Nanobody design against a Rhizophagus lipid transfer protein

The target was the phosphatidylglycerol/phosphatidylinositol transfer protein of Rhizophagus, possibly a single domain of it. Its site consisted mainly of strands and an adjoining loop.

Target sequence: MTDASQLSQCSGNYPDPVIVTIIPDPPVFGQNIQFIVSLVPYITVEVGAFVDIQVNKPDMIIPFSVQQDICNDNYVNCPIPASNQQYHYTSPTYFLNGTESFTTYVKARLVNPDNTILSCVEGIFTILGGN

Starting nanobody, numbered sequentially along the chain: QVQLVESGGGLVQAGGSLRLSCAASRRTSGFNSMAWFRQAPGKEREFVAKILLELNAGTYGDSVKGRFTISRDKGKNTVYLQMDSLKPEDTAVYYCAAVTSNRDYHEAEGFDYWGQGTQVTVSS

Here is the predicted structure of the unmutated complex.
Amino acid sequence: MTDASQLSQCSGNYPDPVIVTIIPDPPVFGQNIQFIVSLVPYITVEVGAFVDIQVNKPDMIIPFSVQQDICNDNYVNCPIPASNQQYHYTSPTYFLNGTESFTTYVKARLVNPDNTILSCVEGIFTILGGN
Amino acid sequence: QVQLVESGGGLVQAGGSLRLSCAASRRTSGFNSMAWFRQAPGKEREFVAKILLELNAGTYGDSVKGRFTISRDKGKNTVYLQMDSLKPEDTAVYYCAAVTSNRDYHEAEGFDYWGQGTQVTVSS
Repeated sequence: MTDASQLSQCSGNYPDPVIVTIIPDPPVFGQNIQFIVSLVPYITVEVGAFVDIQVNKPDMIIPFSVQQDICNDNYVNCPIPASNQQYHYTSPTYFLNGTESFTTYVKARLVNPDNTILSCVEGIFTILGGN
Repeated sequence: QVQLVESGGGLVQAGGSLRLSCAASRRTSGFNSMAWFRQAPGKEREFVAKILLELNAGTYGDSVKGRFTISRDKGKNTVYLQMDSLKPEDTAVYYCAAVTSNRDYHEAEGFDYWGQGTQVTVSS
């Protein structure tokens, strides 16, 4: 019934809590989207950290994945030292092509170079048709 | 032996539009992302736009954001670059690039497949 575009914490324990906000929410085809990320880095986010994003669409045989090195873009200077204070950053802008509404399941994990999973969020991601 | 073939370049007046196309010679799904880069004489190659093919999600260089749109053919490894509100500063050879790795790159070194380039010239 209700489309949820917000991501919630994965099951399990992760040291660095994170909140992800999607602008606009819900996203609409033909419009730019951007993610605003709020993180409390109780464990340092090291140089070489990346976001591992998995997307499950109904017509995919294997889930699509992408790994984005957050430290080498214009938005995050790594390392993010350990702290009990919130750290905010904004993702690159993405333009969504498409015509029909669709819904997918997304899991996103912040991973240090030593493969420690610092944060994990997951949820249903719906993009509204705009054509 | 995958080849990328660009088309759609040419001469256009400032304020005009062009649509570039990049077609892969092999139709099988294998690329994670495709991108456009450009190079003007005497300058370094500049990132223009990238699309994550399965997500149909694009990102843009600061100099073209809001004016250029990257898109793809449904079910094919073909991408387009719609260039609107063209400026003389957009004059360059435009190159299509692709990569199979799931790592997200914005630098030319991250792409394994390249086209030959197509010239775009924007006159005053």

At the start, the nanobody's CDR2 lay against target V55, F64, V66, Y94, F95 and N97. CDR1 reached target F64 and S65, while CDR3 ran along target S65 to Q68. All structures and effects on binding were computed, and none was measured. Every replacement was in the nanobody, and each mutant was built from and compared with the parent sequence, the best design up to that point.

1. G58T with R103Y lowered predicted affinity. In the parent, G58 in CDR2 had formed a backbone hydrogen bond with target F95, and R103 in CDR3 had only grazed target Q67. The mutant could not be placed reliably on the target, and the effects of the replacements could not be separated.

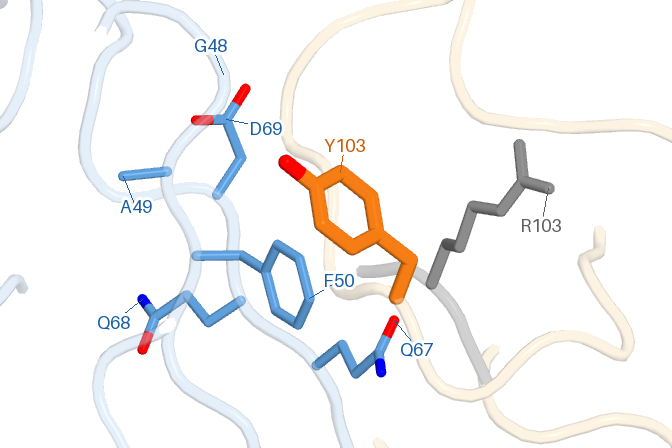
R103Y near target F50, Q67, Q68 and D69, with the old side chain gray, the new one orange and target residues blue. The close-ups each come from a single predicted structure, whose polar contacts are dashed; a bond that most other predictions lack is treated as absent in the text.

2. The G58A mutant was predicted to bind more weakly. Alanine added just a methyl group beside the backbone bond to target F95, yet the modelled complex became uncertain, leaving no contacts to explain the loss.

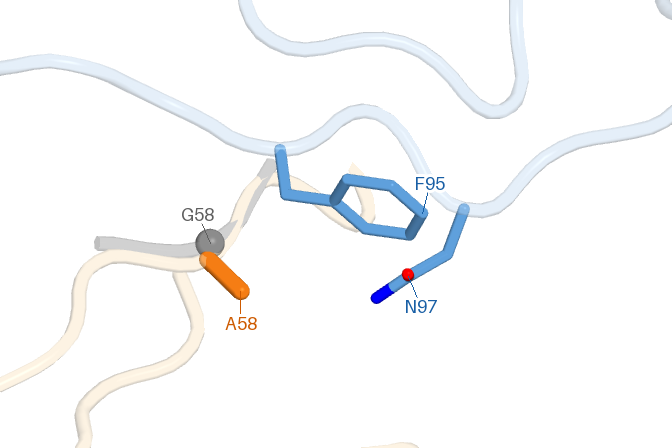
G58A beside target F95 and N97.

3. With G58P and D104Y, predicted affinity was lower. Proline lacks the backbone NH and may have disrupted pairing with target F95. Tyrosine replaced a small CDR3 residue that had touched target V66 and hydrogen-bonded to Q67 and Q68. No dependable binding mode emerged, and either change could have been responsible.

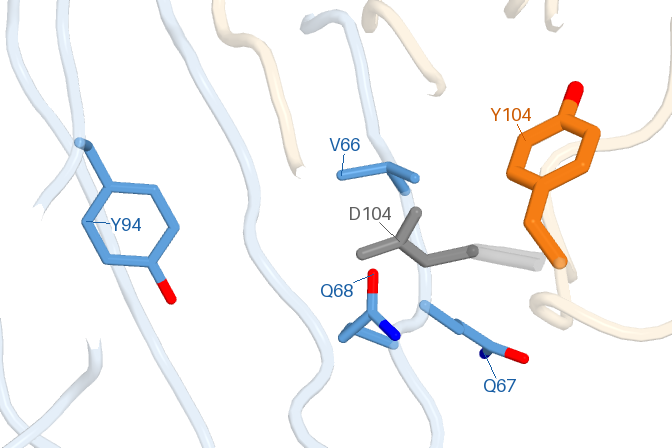
D104Y with target V66, Q67, Q68 and Y94.

4. G58I decreased predicted affinity. The mutant's position on the target was unresolved, though a bulky, branched side chain may have been hard to accommodate where the backbone met target F95.

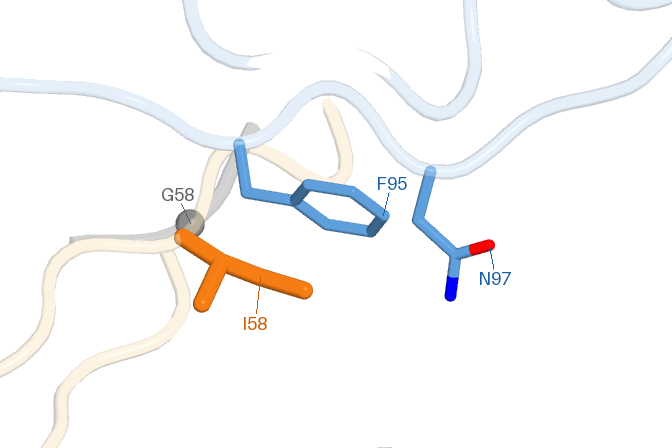
G58I next to target F95 and N97.

5. S29D left predicted affinity about the same. Neither residue at this CDR1 position made lasting contact with the target, so the added charge apparently had no partner. The parent was kept.

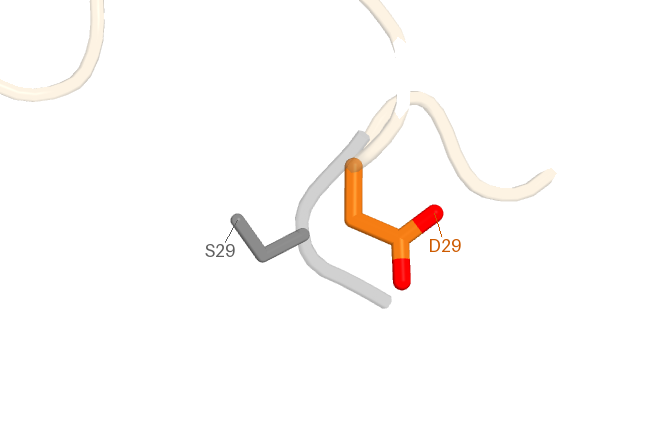
S29D, with no target residue near enough to draw.

6. The D104S mutant was predicted to bind about as tightly as the parent, which was retained. Serine kept the backbone bond to target Q67 but gave up the packing against V66 and Q68 and the hydrogen bond to Q68. The aspartate side chain therefore seemed to contribute little.

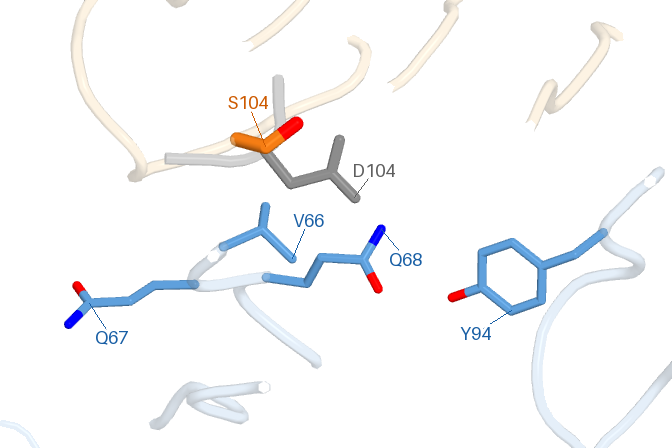
D104S alongside target V66, Q67, Q68 and Y94.

7. For N56D, predicted affinity was essentially unchanged, and the parent stayed. Like asparagine, the similarly sized aspartate rested against target N97 and hydrogen-bonded to it, preserving the link between the backbones.

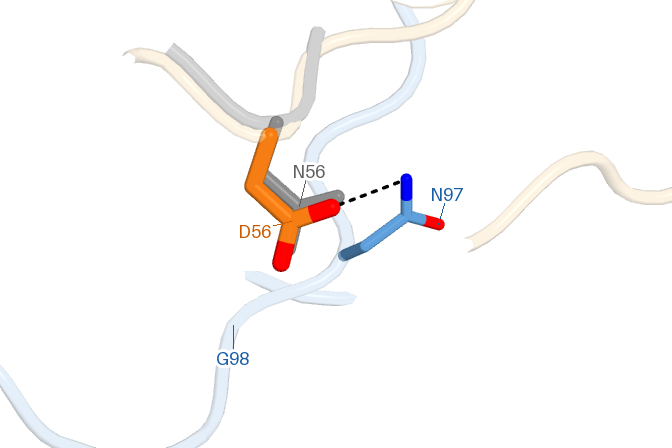
N56D at target N97 and G98.

8. H106T made little difference to predicted affinity and was not adopted. This CDR3 position had no persistent target contact as either histidine or threonine.

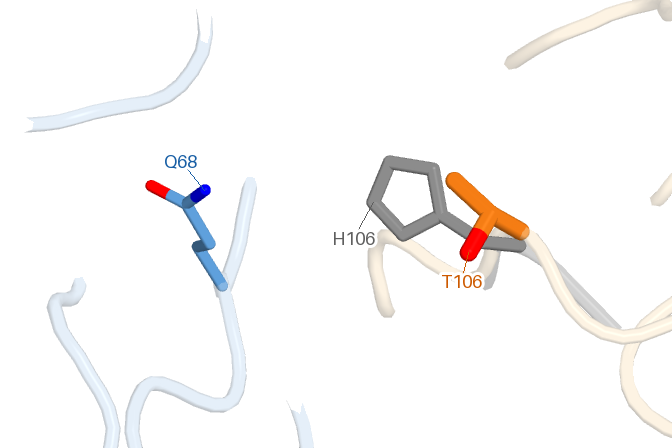
H106T near target Q68.

9. E54M was predicted to weaken binding. The glutamate in CDR2 had lain against target F64. Methionine might have seemed a natural partner for an aromatic ring, but the mutant had no trustworthy modelled position, and the old contact did not explain why.

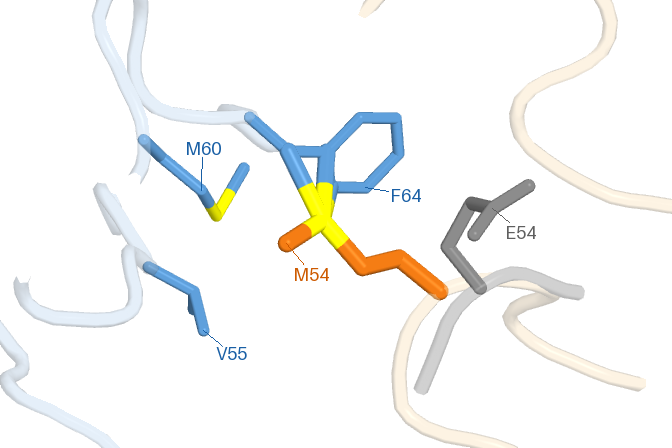
E54M among target V55, M60 and F64.

10. With L55T, predicted affinity decreased. Leucine in CDR2 had covered target V55 and F64, whereas the mutant did not settle convincingly on the target. The shorter, more polar threonine probably could not fill this hydrophobic patch.

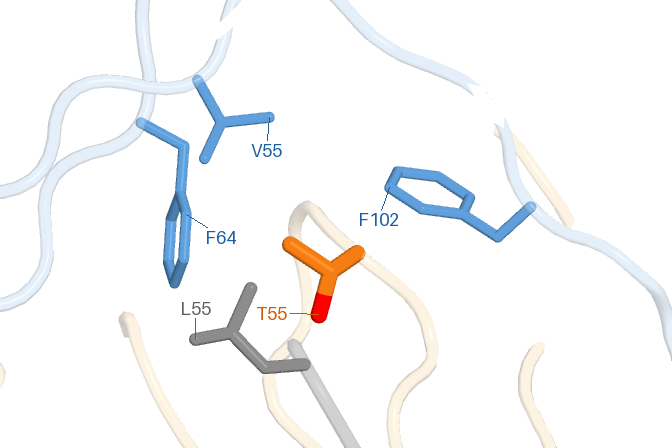
L55T with target V55, F64 and F102.

11. The N56Y mutant was predicted to bind much more tightly and became the parent. Tyrosine gave up asparagine's side-chain hydrogen bonds to target N97, kept the backbone bond, and lay across both N97 and G98. Framework K74 also gained a salt bridge to target E100. A flat ring probably suited this loop because glycine leaves its backbone exposed for close packing.

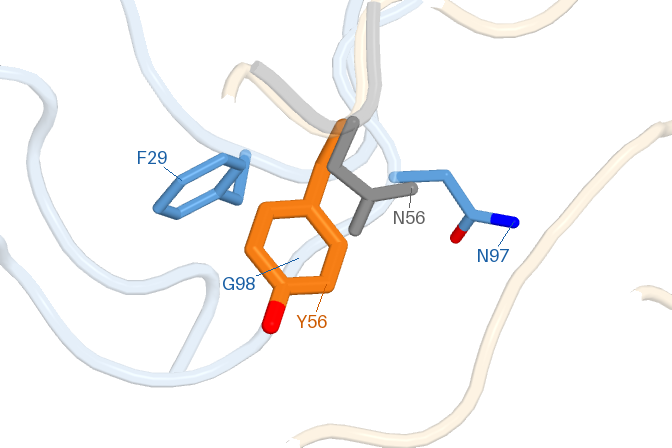
N56Y with target F29, N97 and G98.

12. Y56I with A57F made predicted affinity much lower. Isoleucine removed the ring that had covered target N97 and G98, while phenylalanine added bulk where alanine had met target Y94. No reliable complex was obtained, so lost packing and crowding both remained possible causes.

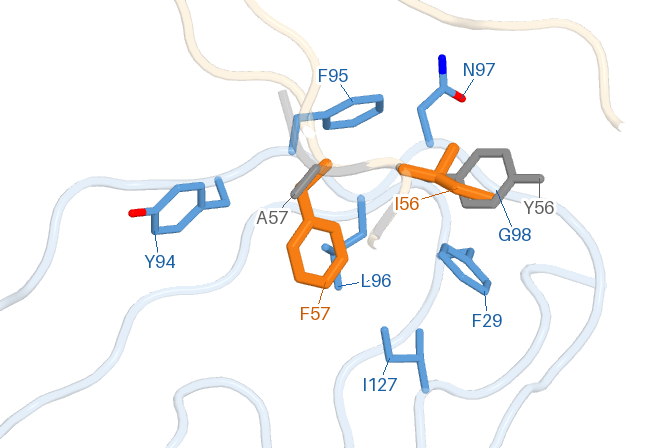
A57F and Y56I laid onto the parent's pose, near target F29, Y94 to G98 and I127.

13. V99T with D104N increased predicted affinity, and both were carried forward. Position 99 in CDR3 made no sustained target contact before or after. N104 reproduced the aspartate's contacts with target V66, Q67 and Q68, and the backbone of nanobody E54 gained a hydrogen bond to target K57. The unchanged local contacts did not reveal which replacement helped.

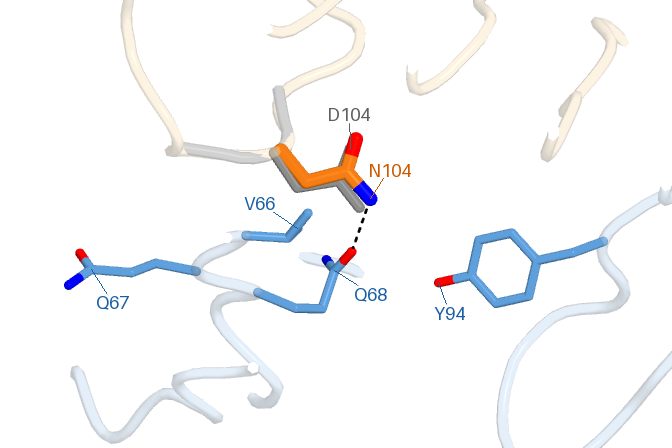
D104N with target V66, Q67, Q68 and Y94.

14. With F31L and G58A, predicted affinity was higher, and this mutant became the parent. Position 31 in CDR1 stayed clear of the target. A58 kept the backbone bond to target F95 and now packed against that residue too. G58A alone had lowered predicted affinity in mutant 2, so its effect seemed to depend on the surrounding sequence. The intervening replacements may have steadied the interface, or F31L may have supplied the gain.

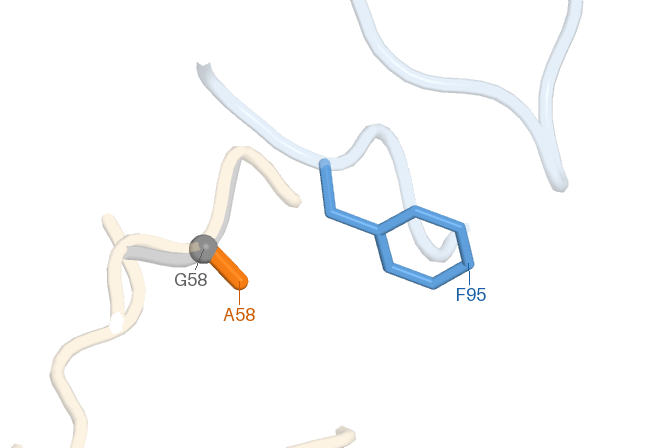
G58A against target F95.

15. The mutant carrying L52F and Y56R was predicted to bind far more weakly. F52 in CDR2 touched target F64 and V66 as leucine had. R56 kept the backbone bond to target N97 but lost the packing on N97 and G98. Nanobody Y60 gained contact with target F95, while E54 lost its backbone bond to target K57, A57 left target Y94, and N104 left target V66. Losing the tyrosine ring probably mattered, although the larger F52 could also have shifted the interface.

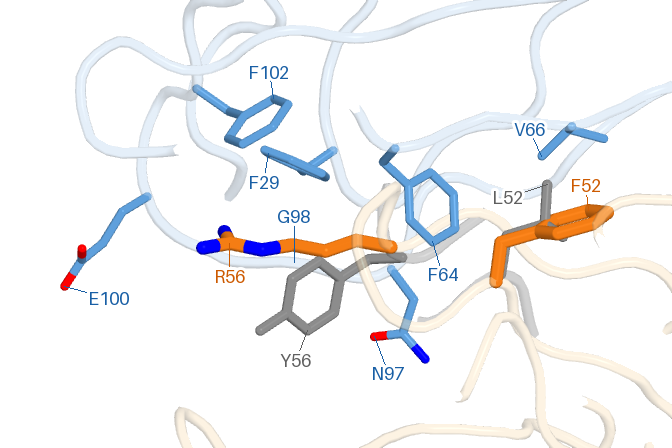
Y56R and L52F with target F29, F64, V66, N97, G98, E100 and F102.

16. N32Y with R103W sharply decreased predicted affinity. Y32 in CDR1 touched target F64 and S65 but lacked asparagine's hydrogen bond to the S65 backbone. W103 spread over target F50, Q67 and D69 and hydrogen-bonded to Q67. Meanwhile, nanobody L52 lost contact with target F64 and V66, and N104 with V66. The large rings may have gained peripheral contacts at the cost of central packing.

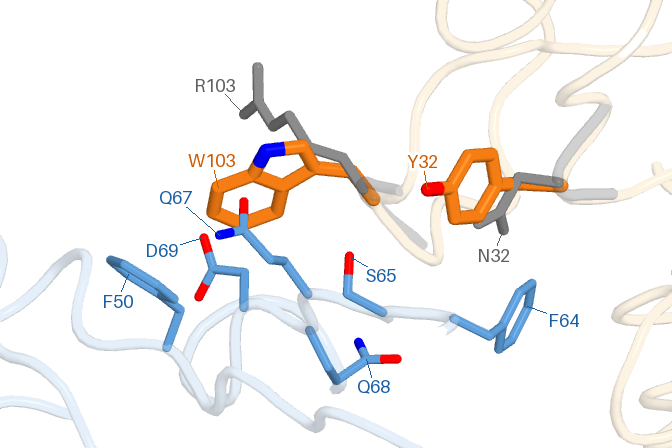
N32Y and R103W with target F50, F64, S65 and Q67 to D69.

17. For Y56D with N104D, predicted affinity was far lower. D104 kept all of asparagine's contacts, including a hydrogen bond to target Y94 present in this parent. D56 still bonded to target N97 but no longer covered G98. The salt bridges from nanobody E54 to target K57 and from nanobody K74 to target E100 disappeared, as did the backbone bond from framework I70 to target N97. Given mutants 7 and 11, removing the tyrosine was the likelier cause.

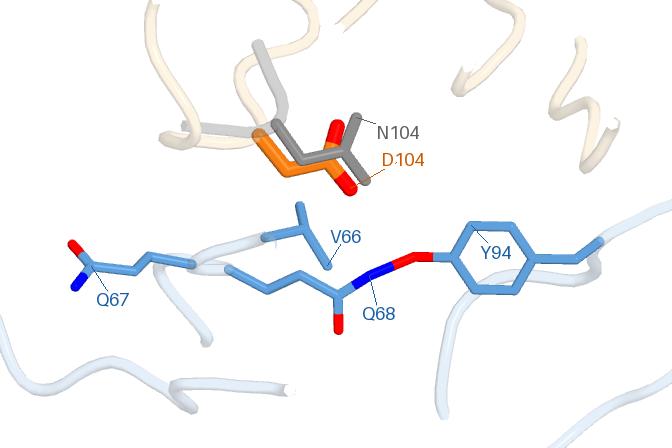
N104D beside target V66, Q67, Q68 and Y94.

The best design overall was mutant 14, carrying F31L, N56Y, G58A, V99T and D104N. It had a confidently modelled interface and was predicted to bind much more tightly than the starting nanobody.

Final sequence: QVQLVESGGGLVQAGGSLRLSCAASRRTSGLNSMAWFRQAPGKEREFVAKILLELYAATYGDSVKGRFTISRDKGKNTVYLQMDSLKPEDTAVYYCAATTSNRNYHEAEGFDYWGQGTQVTVSS

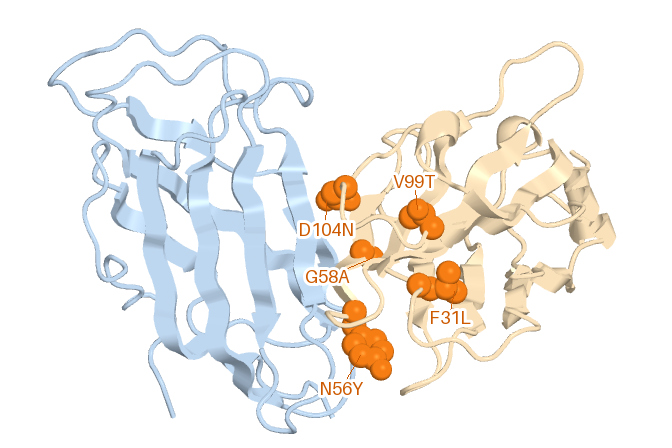
The whole final complex, with the target pale blue, the nanobody pale orange and side chains that differ from the start as orange spheres.

The predictions favored an interface carried by CDR2 and CDR3, with backbone hydrogen bonds from nanobody positions 56 and 58 to target N97 and F95, and from 102 and 104 to target Q67. The clearest side-chain preference was tyrosine at 56, lying over target N97 and G98. The best design also used nanobody L52 and L55 to cover the hydrophobic patch of target V55, F64 and V66, with A57 and T59 against target Y94. Nanobody E54 and K74 supplied opposite charges for target K57 and E100. Small polar residues suited nanobody positions 32, 102 and 104, and position 58 favored glycine or, in the improved background, alanine.

The predictions argued against removing Y56, exchanging L55 for threonine or E54 for methionine, and putting branched residues or proline at 58. New aromatic rings at 32, 52, 57, 103 or 104 appeared only in mutants with lower predicted affinity, although each came with a second replacement and none was tested alone.